# Designing a minibinder against an RCK N-terminal domain-containing protein

The target is an RCK N-terminal domain-containing protein from a Bacillota bacterium.

Target sequence: MAIRNKILIIGAGRLGSIIADRASSRGENVIVLDEKDSSFRKLDEAFTGFKVTGDATDITLLKQDCYIDSVEEVVIVTGNDNTNLFLAHLCAIIFKIPKVYVRFDDPDKDILINGVPNVKAVYPSDLSANKFFQIEAEGNK

Starting binder sequence: MKKEQLRIFKKVQEKRIKDEIKKHGIGEDDEKFISAILSILDELKNPKDVEEFTDAVIKFIRRKKRQ

All structures here are modeled, so every effect on binding is a prediction rather than a measurement.

## The hydrophobic patch around target Phe86 and its rim

Round 1 makes the binder swaps Asp30→Leu + Lys59→Val, and predicted affinity decreases sharply. In the starting binder, Asp30 on helix 2 only grazes target Ile94, while Lys59 on helix 3 forms a salt bridge with target Asp55. Losing that charge pair is a plausible cause, but the variant cannot be placed reliably on the target, and neither swap is tested alone.

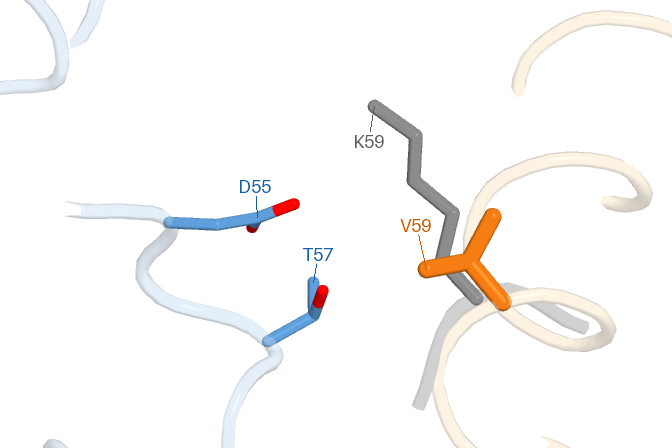
Lys59→Val near target Asp55 and Thr57, with the old side chain in gray, the new one in orange and target residues in blue. Dashes in these pictures mark polar contacts in a single prediction; the discussion ignores those that don't recur across predictions.

Round 2, Phe33→Leu + Ala56→Gln, is predicted to diminish binding. On helix 2, Leu33 keeps the ring's contacts with target His89, Leu90, Ile93 and Ile94 but no longer reaches Phe86. On helix 3, Gln56 touches target Phe86 as alanine does and adds Thr83. A polar amide may be a poor neighbor for that aromatic surface. The starting binder remains the parent sequence, the design on which new swaps are made.

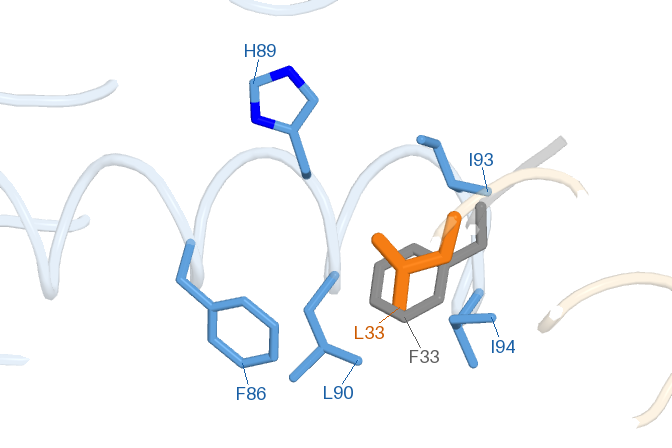
Phe33→Leu against target Phe86, His89, Leu90, Ile93 and Ile94.

In round 3, Phe33→Leu + Glu43→Gly ranks better and becomes the parent sequence. Leu33 makes the same contacts as in round 2, which suggests that the accompanying swaps account for the different outcomes. Gly43 on helix 2 gives up most of the glutamate's contact with target Leu112. Binder Leu44 now rests against target Lys109, and binder Asp49 lies close to the like-charged target Asp106. Removing a carboxylate from beside a leucine may be the benefit.

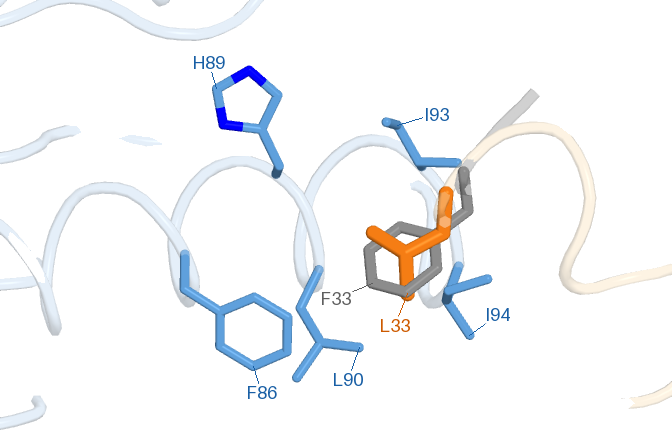
Phe33→Leu beside the target stretch from Phe86 to Ile94.

## The polar site at target Asn80, Asn82 and Lys109

Round 4 tries Leu44→Phe + Glu52→Ala, which is predicted to destabilize the complex severely. In the parent sequence, loop residue Leu44 leans on target Lys109, and Glu52 on helix 3 hydrogen-bonds to target Asn80 and Asn82. Alanine cannot make those bonds, and a ring may fit the loop poorly. With no trustworthy structure for the variant, both explanations remain guesses.

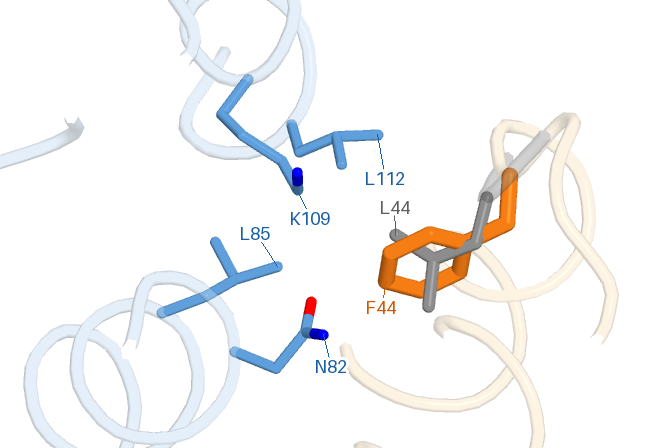
Leu44→Phe near target Asn82, Leu85, Lys109 and Leu112.

Leu44→Ile + Asp49→Trp, in round 5, ranks far worse. Asp49 on helix 3 hydrogen-bonds to target Asn82 and forms a salt bridge with target Lys109. Tryptophan puts a bulky, uncharged ring in that polar site, and no convincing bound arrangement emerges. It is the more drastic swap, though Ile44 may also contribute.

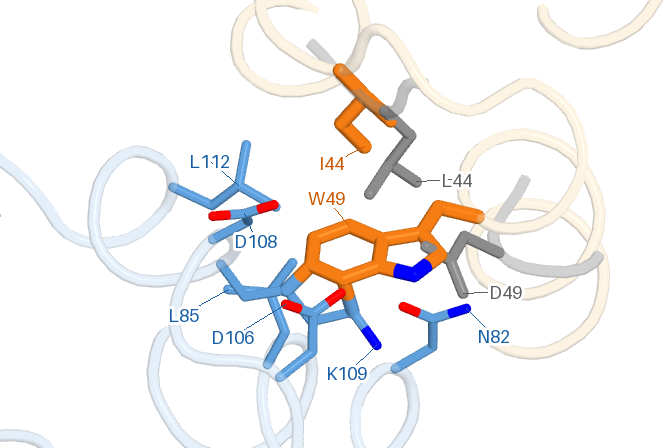
Leu44→Ile + Asp49→Trp with target Asn82, Asp106, Lys109 and Leu112.

## The rim at target Ile94, and binder helix 1

Round 6 makes the single swap Asp30→Tyr, which is predicted to boost binding. Where aspartate only brushes target Ile94, tyrosine lies against it, although binder Lys32 eases away from target Ile93. An aromatic ring probably covers this nonpolar rim better than a short, charged side chain. Tyr30 joins Leu33 and Gly43 in the parent sequence.

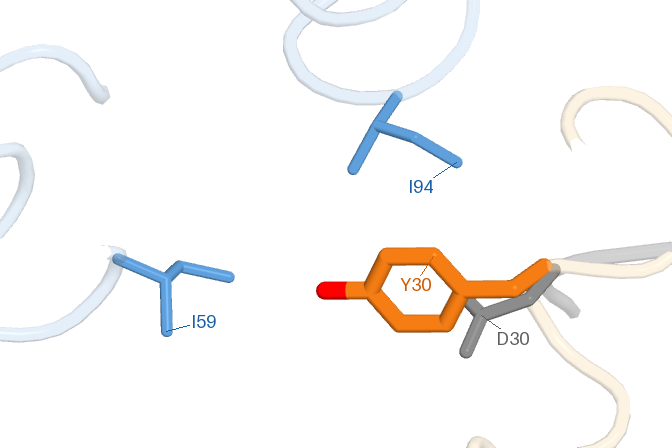
Asp30→Tyr beside target Ile59 and Ile94.

With Phe9→Ile in round 7, predicted affinity is essentially unchanged. Position 9 is on helix 1, where neither side chain makes lasting contact with the target. Elsewhere, binder Lys32 regains target Ile93 and binder Phe53 reaches target Asn82, with no evident benefit. The swap is not kept.

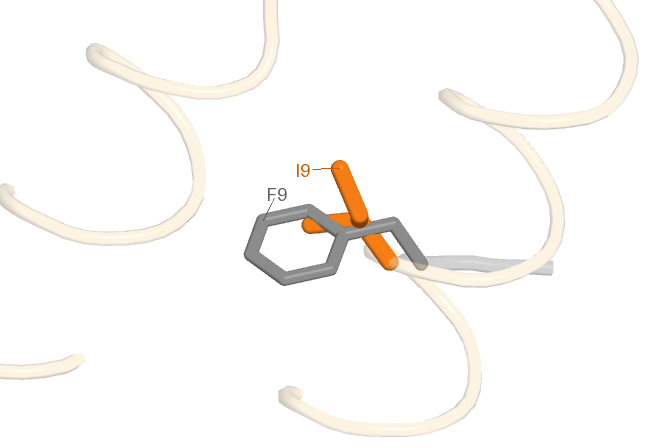
Phe9→Ile, with no target residue close enough to be drawn.

## From target Asn82 to His89

Round 8, Asp49→Tyr, is expected to hurt binding badly. Tyrosine still touches target Asn82 but loses the hydrogen bond to it and the salt bridge to target Lys109. Other contacts go too: binder Leu44 leaves target Lys109, binder Glu52 loses its bond to target Asn80, and binder Ala56 leaves target Phe86. As the swap is made alone, it suggests that the aspartate's polar bonds outweigh any repulsion from target Asp106.

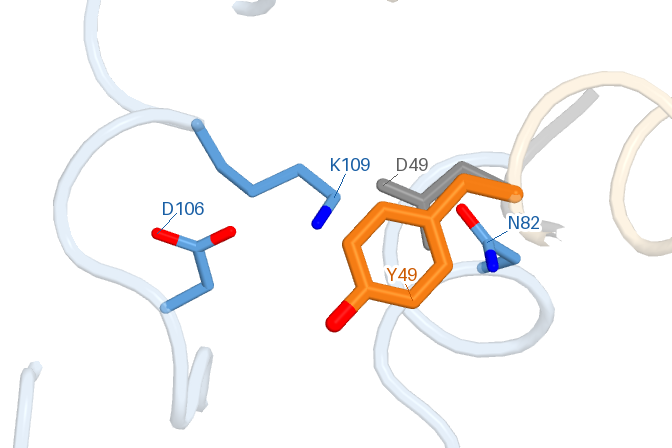
Asp49→Tyr among target Asn82, Asp106 and Lys109.

Round 9 combines Ile40→Arg + Asp49→Glu, and predicted affinity decreases steeply. Ile40 on helix 2 sits against target Leu85 and His89, where a long, charged arginine may be hard to accommodate. Glutamate preserves the charge at position 49, but its extra length could misalign the bonds to target Asn82 and Lys109. The modeled complex is too uncertain to check either idea.

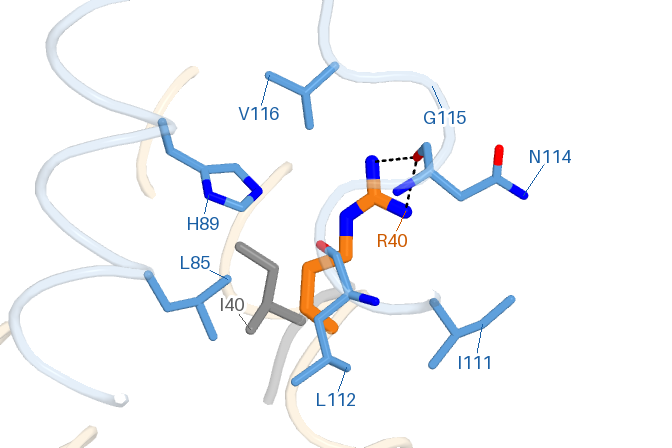
Ile40→Arg near target Leu85, His89, Ile111, Leu112 and Val116.

In round 10, Leu33→Tyr + Lys48→Val ranks far worse than the parent sequence. Tyr33 keeps all of leucine's partners and adds target Phe86. Position 48 on helix 3 only skims target Asn82 with either side chain, and binder Leu44 loses target Lys109. These contacts do not explain so large a drop. Since phenylalanine reaches the same residues in the starting binder, burying the tyrosine hydroxyl is one possible cost, but Val48 cannot be excluded.

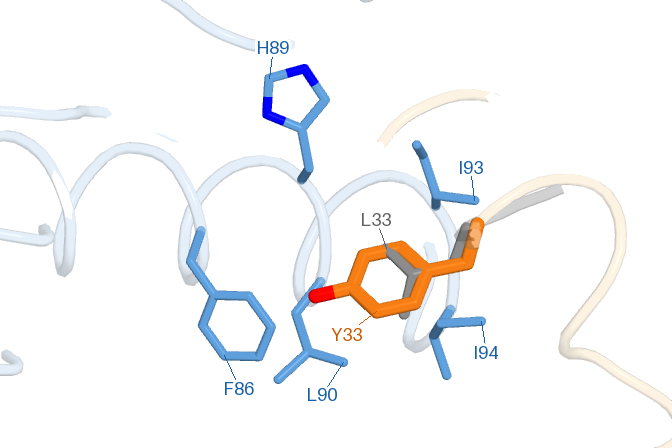
Leu33→Tyr against target Phe86, His89, Leu90, Ile93 and Ile94.

Gly43→Val + Glu52→Leu, in round 11, is predicted to diminish binding. Val43 gains contact with target Ile111 and Leu112, while Leu52 stays beside target Asn82 but cannot hydrogen-bond to it or to Asn80. Binder Tyr30 and Phe53 pick up contacts as binder Leu44, Asp49 and Ala56 shed some. The new nonpolar contacts may fail to repay the lost bonds, or valine may itself suit position 43 less well than glycine.

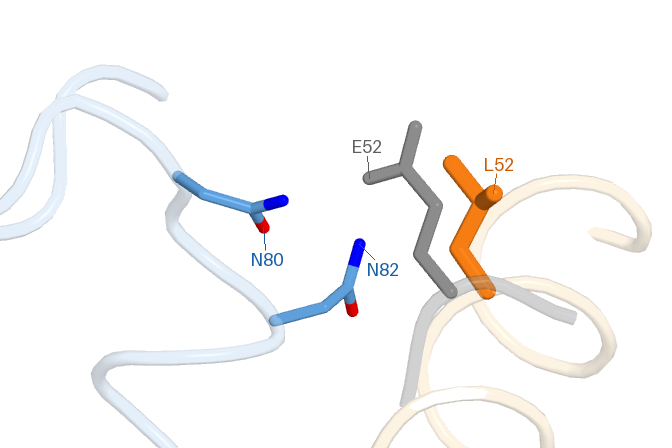
Glu52→Leu beside target Asn80 and Asn82.

## The flanks at target Asp55 to Thr60 and at His89

Round 12 tests Lys64→Trp, which ranks about level with the parent sequence and is not kept. Both side chains meet target Ile59 from the end of helix 3, and the larger ring finds no additional partner.

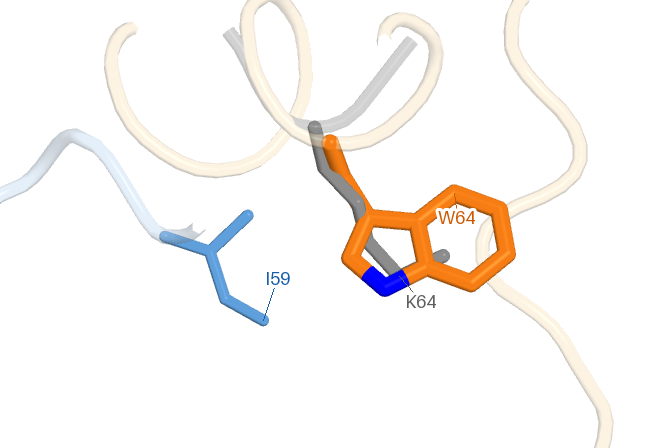
Lys64→Trp next to target Ile59.

Round 13, Ala36→Ser + Ile40→Val, is expected neither to help nor to hurt. On helix 2, Ala36 has only glancing contact with target His89 and Ile93, whereas serine hydrogen-bonds to His89. Val40 retains target Leu85 and His89, and binder Lys32 returns to target Ile93. A smaller branched side chain seems tolerated at position 40, though the new bond could mask a cost. Neither swap carries forward.

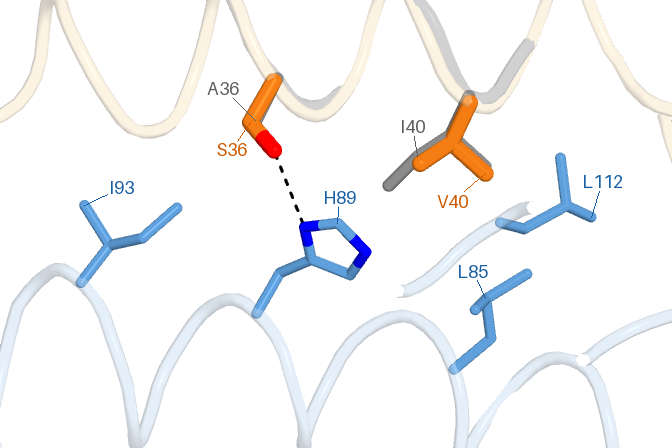
Ala36→Ser + Ile40→Val with target Leu85, His89, Ile93 and Leu112.

In round 14, Lys32→Glu + Arg63→Ile leaves predicted affinity about where it was. Glu32 on helix 2 makes fuller contact with target Ile93 than lysine does. On helix 3, Ile63 keeps target Asp58 but loses arginine's salt bridge to target Asp55, and binder Tyr30 replaces binder Lys64 against target Ile59. That salt bridge appears dispensable, or else is offset by the gains. The parent sequence stands.

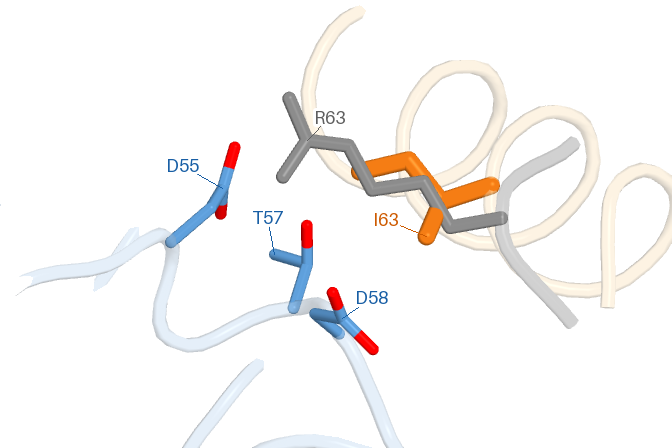
Arg63→Ile near target Asp55, Thr57 and Asp58.

Round 15 introduces Ile40→Tyr + Gln67→Ala, a pair predicted to destabilize the complex greatly. Tyrosine may be too large for isoleucine's place against target Leu85 and His89. At the binder's C-terminus, alanine removes the side chain that hydrogen-bonds to target Thr60. The variant has no dependable placement on the target, so the cause is unresolved.

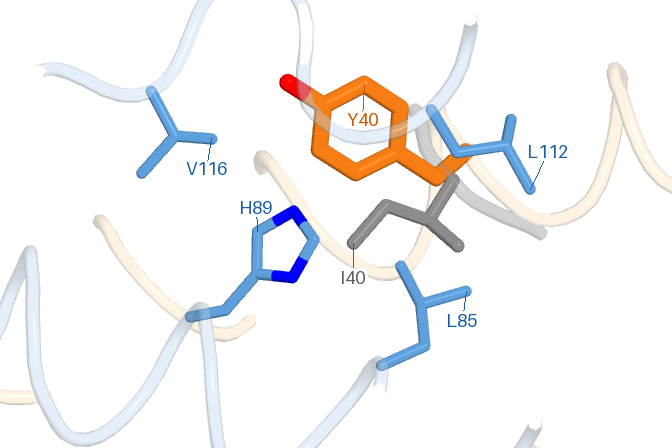
Ile40→Tyr near target Leu85, His89, Leu112 and Val116.

## Binder helix 3 over target Leu85 and Phe86

With Phe53→Trp + Ala56→Ile in round 16, predicted affinity increases, and both swaps are kept. Trp53 meets target Leu85 and Phe86, as phenylalanine does, with a broader ring. Ile56 holds target Phe86 and extends to Asn82 and Thr83. Binder Tyr30 gains target Ile59 and binder Lys32 regains target Ile93, while binder Leu44 leaves target Lys109 and Leu112. Binder Asp49 sits less snugly on target Asn82 but keeps its hydrogen bond. Fuller nonpolar coverage around target Phe86 is a likely explanation, although the credit cannot be divided between the swaps.

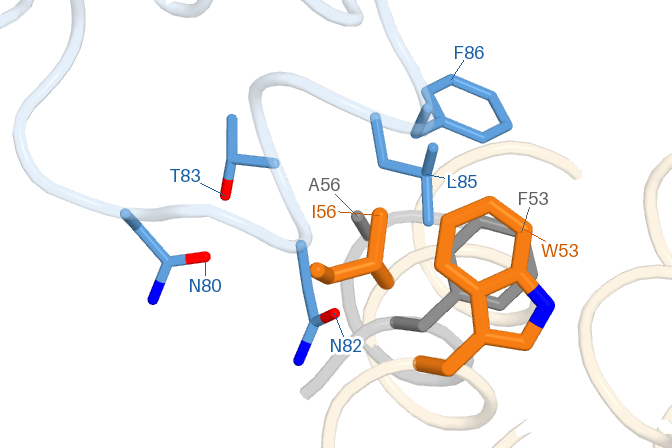
Phe53→Trp + Ala56→Ile over target Asn82, Thr83, Leu85 and Phe86.

## The whole interface

The best design carries Asp30→Tyr + Phe33→Leu + Glu43→Gly + Phe53→Trp + Ala56→Ile. It ranks far better than the starting binder, and its interface is modeled with confidence.

Final binder sequence: MKKEQLRIFKKVQEKRIKDEIKKHGIGEDYEKLISAILSILDGLKNPKDVEEWTDIVIKFIRRKKRQ

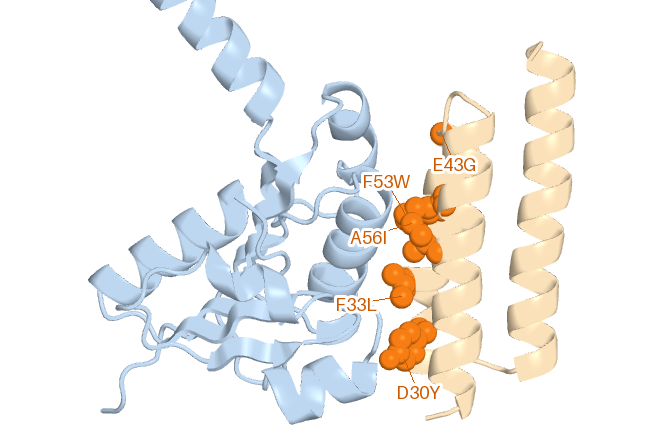
The final complex, with the target in pale blue, the binder in pale orange and the side chains that differ from the start as orange spheres.

The predictions favor a binder that covers the target's helical face, from Leu85 to Ile94, with nonpolar side chains. On binder helix 2, this means an aromatic ring at position 30, leucine at 33 and a compact branched residue at 40. On helix 3, it means a large aromatic at 53 together with isoleucine at 56. Binder Ile37, Val57 and Phe60 also contact target Phe86, but are never varied.

Around that core, the predictions favor specific polar partners. The clearest is binder Asp49, a short acid that links target Asn82 and Lys109. Paired swaps also point, less directly, to keeping binder Glu52 for target Asn80 and Asn82, binder Lys59 for target Asp55, and possibly binder Gln67 for target Thr60. The swaps tried at binder positions 9, 32, 36, 63 and 64 make little predicted difference.

The predictions argue most directly against an aromatic ring at binder position 49. On the weaker evidence of paired swaps, they also disfavor arginine or tyrosine at 40, tyrosine at 33, glutamine at 56, and nonpolar replacements for the charged residues at 52 and 59.